# Side-chain replacements in a minibinder against human C11orf68

## The starting interface

The starting design is a 92-residue minibinder that lays its first helix and its β-sheet against human UPF0696 protein C11orf68. All structures and binding changes described here are computed predictions, not experimental observations.

Target sequence: EDGFTAEHLAAEAMAADMDPWLVFDARTTPATELDAWLAKYPPSQVTRYGDPGSPNSEPVGWIAVYGQGYSPNSGDVQGLQAAWEALQTSGRPITPGTLRQLAITHHVLSGKWLMHLAPGFKLDHAWAGIARAVVEGQLQVAKVSPRAKEGGRQVICVYTDDFTDRLGVLEADSAIRAAGIKCLLTYKPDVYTYLGIYRANRWHLCPTLYESRFQLGGSARGSRVLDRANNVELT

Starting binder sequence: SVTIRVEIRKGDRTYRFYWVVDSPEELRRFIELILEWLRYLGVDEVTVEVWADSPEEAREIAEILRELFKELGFKDVTIRVEGDKVEVTGTL

Predicted starting complex, target first:
């Protein structure tokens, strides 16, 4: 979790992005096949490198579910990255507003809610609930990491279309809670991911925009959401 | 903090990743990890570009990258330093 750990995780994420993914694509696969697919590929049993006894014989970088309405974002990631390069030599100040404007200008608006769970029934149950929510249309796209050798925590990422659309982000949080998920969620815009901003940096940029904590009773949402940049509760 | 771009060619595909690191020491550890993974994945060509904070830092980083590419078995290593920017390309 410190600097060395973050660098190791970033390198592993790069490798995972380059390896094959296991995908259930609702745009081309009937919804009635989802339960069988989930039973075949539970994330606690799909191994990163195809270990003996696992359901996969080849490396798997990610396990993903694409909803019926999923359309790959046509945002200008290359233009975003080029503008970032130009900023590195410009001497201009870089602030969270800079990142927001770059994201808007280049239409790189997606972001994701993240949760970390240990391998086992709890992880597999959470993933199944998220996958069903995606196929049923309450969520758009989700992915989960495969099992690592040491059995460390795995991550589920639930994507949203527009991090500047606060209501849309909060609706996704509600859909996640409706699937029975009670763990801590954190929200990170993809602009930070595409620019490799994960941790401490000289511009003091914080890639985590929101935190969501499950909350029993009193709240129609089932969660309490904090805006990390402004230290303000939204719910 | 310095921005690193890693551009990777594997077959017909090109991948581009960016990272921000705080120091040349962290950069060394990070790039070593990246290059080890890329060698394991069997990529064809890797280009690492770094936007340093000064020409002095760029020269330091260029030496770090040169050592890493050679230690990790990359071939046809080319290095270009222009002001604050370093570019190193190597093949497997």
């Amino acid at each position: 979790e410190d600097g060395f750990t973050a660098e190791h995780l970033a390198a592993e994420a790069m490798a995972a992005d380059m390896d094959p993914w296991l995908v259930f694509d609702a745009r081309t696969t009937p919804a009635t096949e989802l339960d069988a697919w989930l039973a075949k590929y539970p994330p606690s049993q799909v191994t990163r490198y195809g270990d003996p006894g696992s359901p996969n014989s080849e490396p798997v970088g990610w396990i993903a579910v694409y909803g019926q309405g999923y359309s790959p974002n046509s945002g200008d990631v290359q233009g975003l990255q080029a503008a970032w390069e130009a900023l590195q030599t410009s001497g201009r100040p870089i602030t969270p507003g800079t990142l927001r404007q770059l994201a808007i200008t280049h239409h790189v608006l997606s972001g994701k809610w993240l949760m970390h769970l240990a391998p086992g029934f709890k992880l597999d149950h959470a993933w199944a609930g998220i996958a069903r929510a995606v196929v049923e249309g309450q969520l758009q796209v989700a992915k989960v990491s495969p099992r690592a050798k040491e059995g460390g925590r795995q991550v589920i990422c639930v994507y949203t279309d527009d991090f500047t659309d606060r209501l849309g982000v909060l609706e996704a949080d509600s859909a996640i809670r409706a699937a029975g998920i009670k763990c801590l969620l954190t929200y990170k815009p993809d602009v930070y991911t595409y620019l490799g901003i994960y941790r401490a940096n000289r511009w003091h940029l914080c890639p985590t925009l929101y935190e969501s904590r499950f909350q029993l009773g009193g709240s129609a949402r089932g969660s309490r959401v904090l805006d990390r940049a402004n230290n303000v509760e939204l719910t | 903090s310095v921005t690193i771009r890693v551009e990777i060619r594997k077959g017909d595909r090109t991948y581009r990743f960016y990272w921000v690191v705080d120091s040349p020491e962290e950069l060394r550890r990070f790039i070593e990890l990246i290059l080890e993974w890329l060698r394991y994945l069997g990529v064809d060509e890797v280009t690492v570009e770094v936007w340093a904070d000064s020409p002095e830092e760029a020269r330091e980083i260029a030496e770090i990258l040169r050592e890493l590419f050679k230690e990790l078995g990359f071939k046809d290593v080319t290095i270009r330093v222009e002001g604050d920017k370093v570019e190193v390309t190597g093949t497997l």

Binder Phe17, Trp19, Phe30, Ile34, Trp37, Leu38 and Leu41 cover a hydrophobic helical face formed by target Ala10, Ala11, Met14, Ala15 and Met18. The binder's second strand makes backbone hydrogen bonds to target Gly196, placing binder Val20 against target Trp203. Nearby, binder Arg5, Tyr18 and Trp51 meet target Glu85.

Each variant carries binder replacements and is compared with its parent, the template, which is the best design so far.

## The sheet and the target loop

Trp19→Val/Trp51→Tyr appears to compromise predicted binding severely. In the template, binder Trp19 lies against target Ala10, Met14 and Tyr198, and binder Trp51 against target Glu85 and Gln88. The variant cannot be placed reliably on the target, so lost aromatic surface is only a possible explanation.

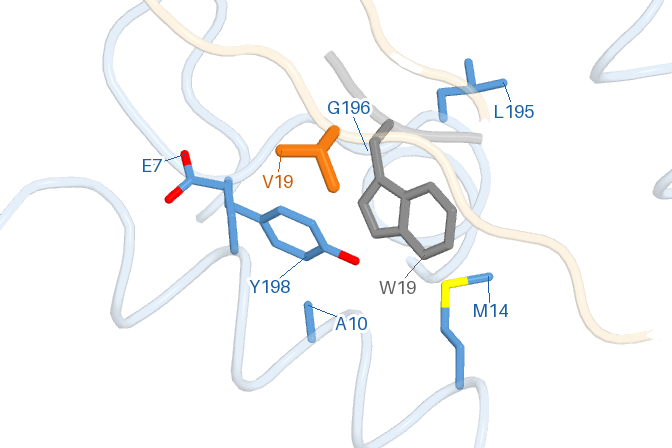
Trp19→Val near target Ala10, Met14 and Tyr198, with the old side chain gray, the new one orange and target residues blue. Dashes in these pictures mark polar contacts in a single prediction; a bond that most other predictions lack is treated as absent in the text.

For the Val20→Phe/Trp51→Lys variant, the computed strength of binding grows, and it becomes the template. Where valine's side chain met target Trp203, phenylalanine also reaches target Gly196, Arg199 and Asn201, while the backbone hydrogen bond shifts to target Tyr198. Lysine only grazes target Glu85 and Thr89. Broader loop contact or a positive charge near the glutamate could be responsible.

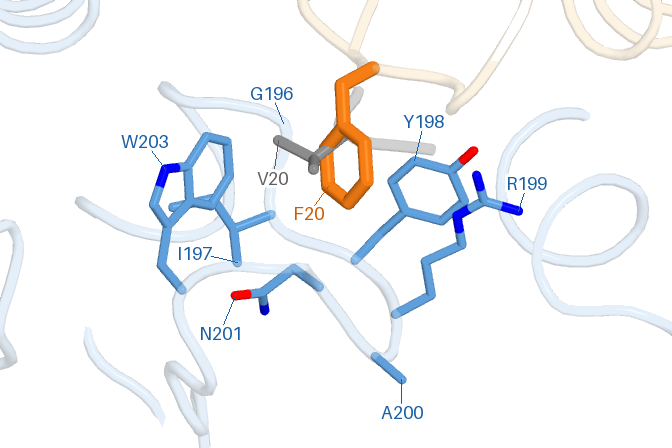
Val20→Phe beside target Gly196, Arg199, Asn201 and Trp203.

Introducing Phe20→Val/Lys51→Leu probably lowers modelled binding. Leucine rests on target Glu85 but cannot complement its charge, and valine's packing narrows to target Trp203. Either change may contribute.

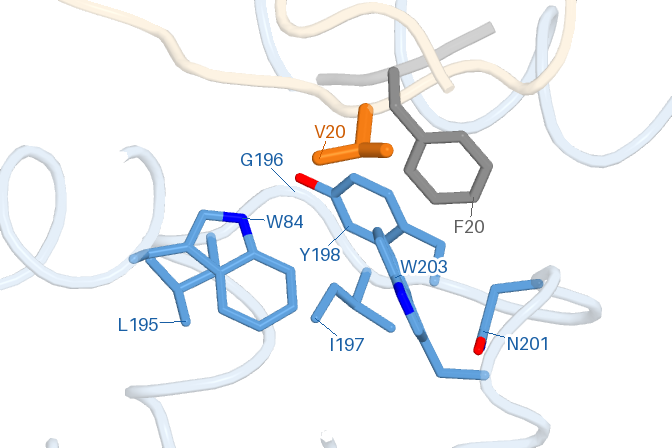
Phe20→Val with target Trp84, Gly196, Asn201 and Trp203.

Phe20→Val/Phe30→Tyr appears to weaken predicted binding slightly. Tyrosine keeps the ring contacts with target Glu7 and Ala10 and adds target Ala6, whereas valine only brushes target Leu195 and Gly196. Reduced loop contact may outweigh any gain on the helix.

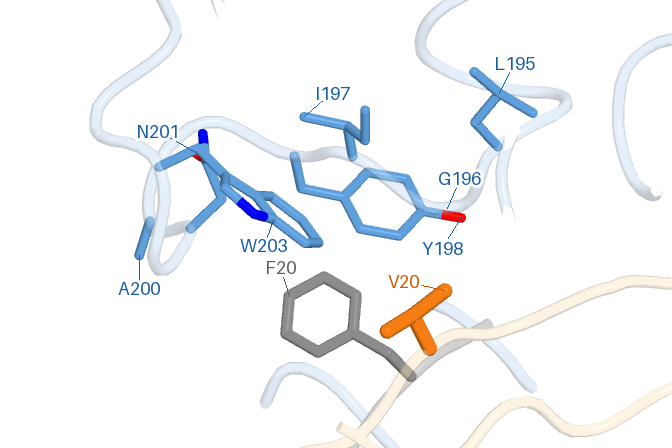
Phe20→Val near target Leu195, Gly196 and Trp203.

For Thr14→Arg/Phe20→Val, the computed strength of binding shrinks sharply. Binder position 14 has no stable target contact before or after. Valine scarcely reaches target Gly196 and Trp203, and binder Glu26 and Asp22 lose salt bridges to target Arg199. These losses may matter, but do not clearly explain so large a drop.

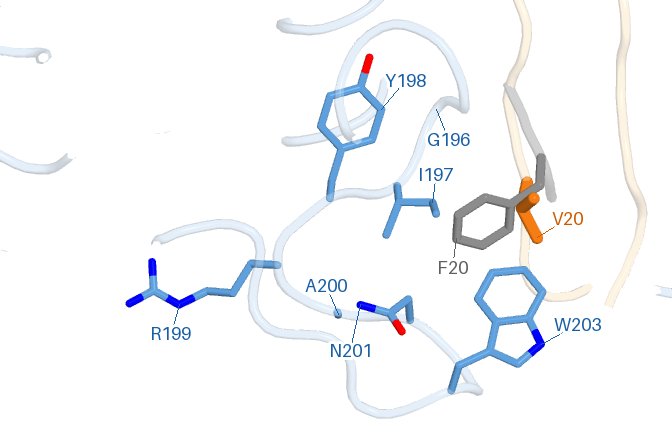
Phe20→Val alongside target Gly196, Arg199 and Trp203.

Introducing Phe20→Leu alone is predicted to raise binding, and this variant becomes the template. Leucine gives up the ring's wider contacts but stays against target Trp203 and restores backbone pairing with target Gly196. Binder Arg5 and Glu26 gain hydrogen bonds to target Gln81 and Tyr198, respectively. The smaller side chain may let the strand seat better.

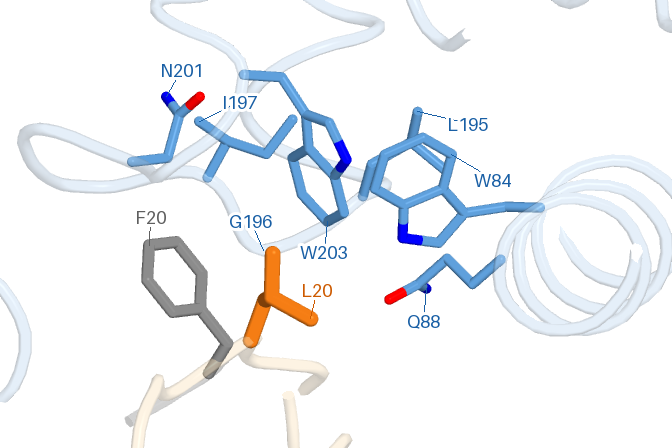
Phe20→Leu among target Trp84, Gly196 and Trp203.

Thr3→Leu/Leu20→Val appears to compromise modelled binding heavily. Binder Leu3 presses on target Glu85, which threonine only skimmed. Valine retains contact with target Trp203 but loses the backbone bond to target Gly196, and binder Trp19 leaves target Met14. A poorly seated strand or a nonpolar group beside a carboxylate could account for the result.

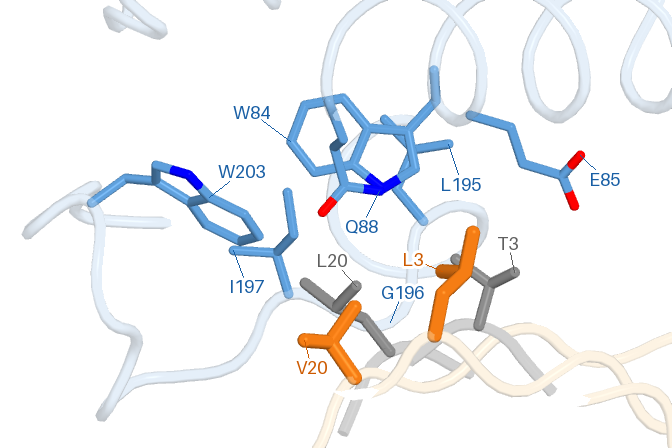
Thr3→Leu/Leu20→Val with target Glu85, Gln88, Gly196 and Trp203.

## The helix and sheet together

For Leu20→Val/Leu33→Trp, predicted binding strength falls steeply. In the template, binder Leu20 meets the target loop and binder Leu33 lies on target Glu7 and His8. Tryptophan may be too bulky there, but the variant has no dependable bound arrangement to confirm this.

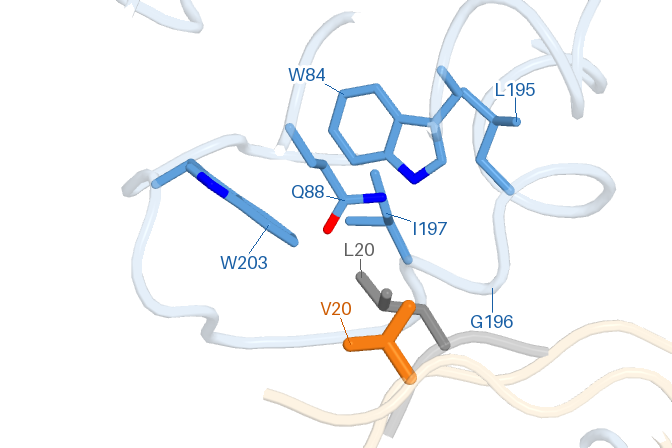
Leu20→Val near target Trp84, Gly196 and Trp203.

Introducing Leu20→Val/Glu26→Arg is expected to lower binding slightly. Arginine turns a like-charge approach to target Glu7 into a salt bridge and reaches target Gly3 and Phe4. However, it forfeits glutamate's bonds to target Tyr198 and Arg199, while valine loses backbone pairing with target Gly196. The weaker hold on the loop may offset the charge match.

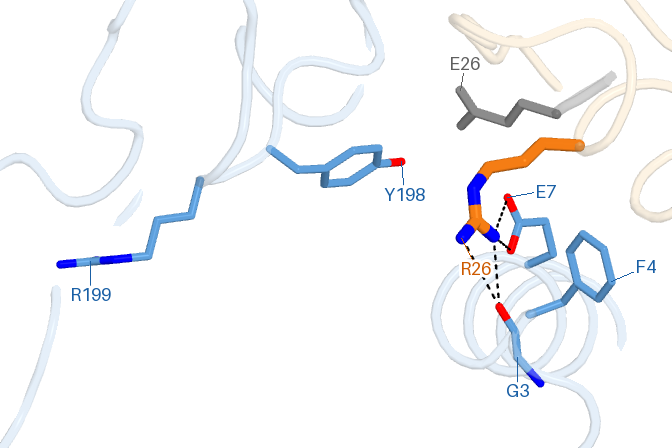
Glu26→Arg with target Phe4, Glu7, Tyr198 and Arg199.

On the binder's sheet, Glu7→Arg/Leu20→Val appears neutral for predicted binding, and the template is retained. Binder position 7 makes no lasting target contact in either form. Here valine keeps both the backbone bond to target Gly196 and contact with target Trp203, suggesting that it can be tolerated when the strand stays seated.

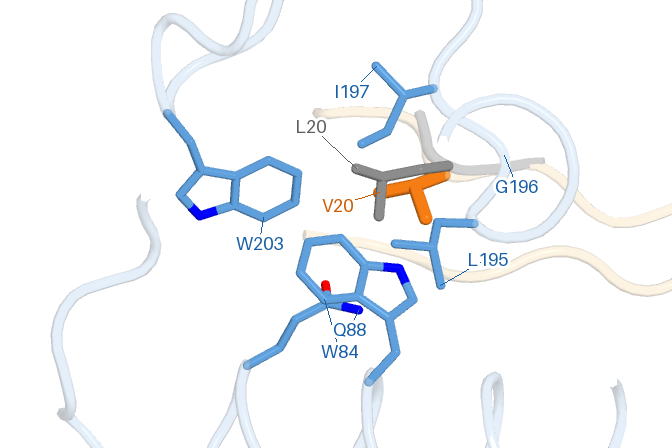
Leu20→Val beside target Leu195, Gly196 and Trp203.

## The sheet near target Trp84 and Met18

For Tyr15→Trp/Leu20→Thr/Lys51→Arg, computed binding strength grows slightly, and all three replacements enter the template. Threonine preserves leucine's contacts, leans on target Trp84, and hydrogen-bonds to that residue and to the backbone of target Leu195. Arginine forms a salt bridge with target Glu85, which lysine hardly reached. Tryptophan, like tyrosine, covers target Met18. The new polar bonds plausibly help, although no replacement is isolated.

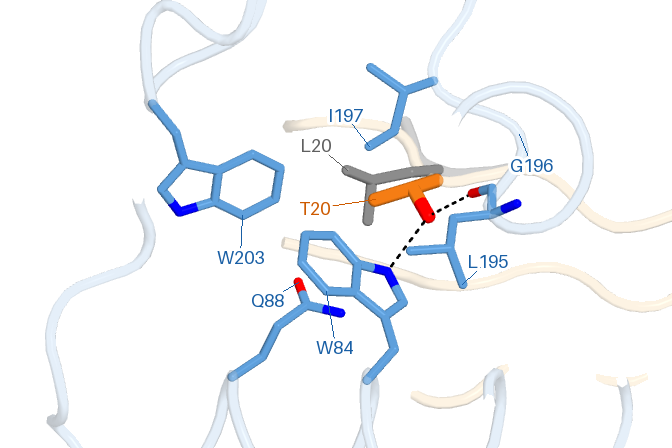
Leu20→Thr among target Trp84, Leu195, Gly196 and Trp203.

Introducing Trp15→Tyr/Thr20→Val is predicted to lower binding slightly. Either ring contacts target Met18. Valine resembles threonine in shape and keeps the backbone bond to target Gly196, but loses the contacts with target Trp84, Leu195 and Trp203. This suggests a role for the hydroxyl, though the ring change may also count.

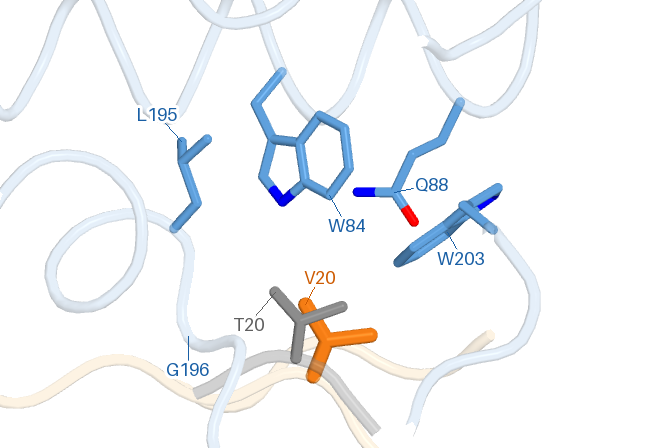
Thr20→Val with target Trp84, Leu195, Gly196 and Trp203.

## The helix against target Met14

Leu38→Val appears neutral in terms of modelled binding and is not carried forward. Leucine touches target Met14 and Met18, while the shorter valine only grazes the former. Neighbouring binder side chains may cover this patch adequately.

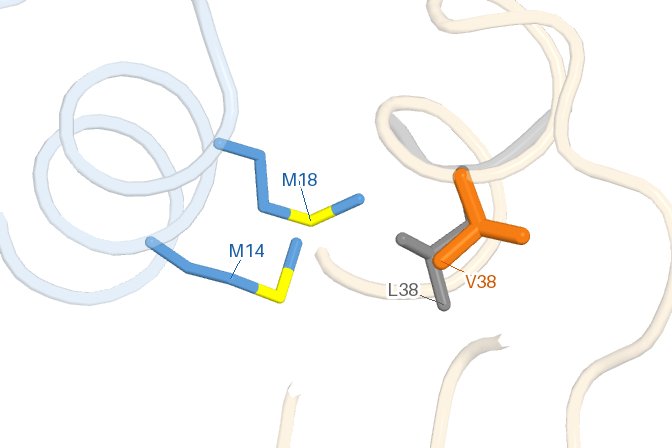
Leu38→Val opposite target Met14 and Met18.

For Ile34→Val, the predicted strength of binding persists, and the template is unchanged. Removing a methyl group loses contact with target Ala11 but preserves that with target Met14, suggesting that the extra reach contributes little.

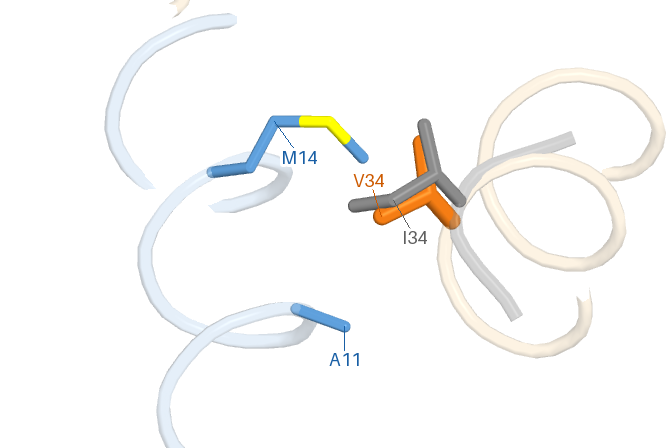
Ile34→Val opposite target Ala11 and Met14.

## The whole interface

The best design overall carries Tyr15→Trp/Val20→Thr/Trp51→Arg relative to the start. It is predicted to bind far better than the starting design, with a confidently modelled interface.

Final binder sequence: SVTIRVEIRKGDRTWRFYWTVDSPEELRRFIELILEWLRYLGVDEVTVEVRADSPEEAREIAEILRELFKELGFKDVTIRVEGDKVEVTGTL

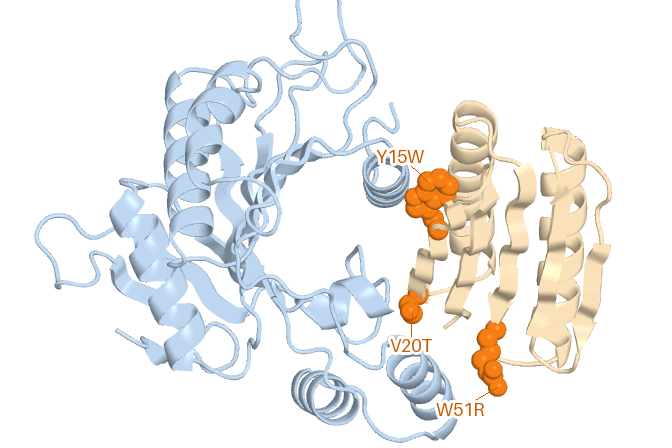
The final complex, with the target pale blue, the binder pale orange and side chains that differ from the start as orange spheres.

The predictions favor a binder whose second strand pairs with the backbone of target Gly196. At binder position 20, leucine does better than phenylalanine, and the best design uses threonine, whose hydroxyl reaches target Trp84 and Leu195. That design also sets binder Arg5 and Arg51 against target Glu85.

The favored designs cover the target's alanine- and methionine-rich helix with aromatic side chains at binder positions 15, 17, 19, 30 and 37 and aliphatic ones at 34, 38 and 41. Valine is tolerated at either 34 or 38.

The predictions argue for caution over shrinking binder Trp19, enlarging binder Leu33, reversing the charge of binder Glu26, or placing leucine at binder position 3 or 51 beside target Glu85, although each was tested only alongside another replacement.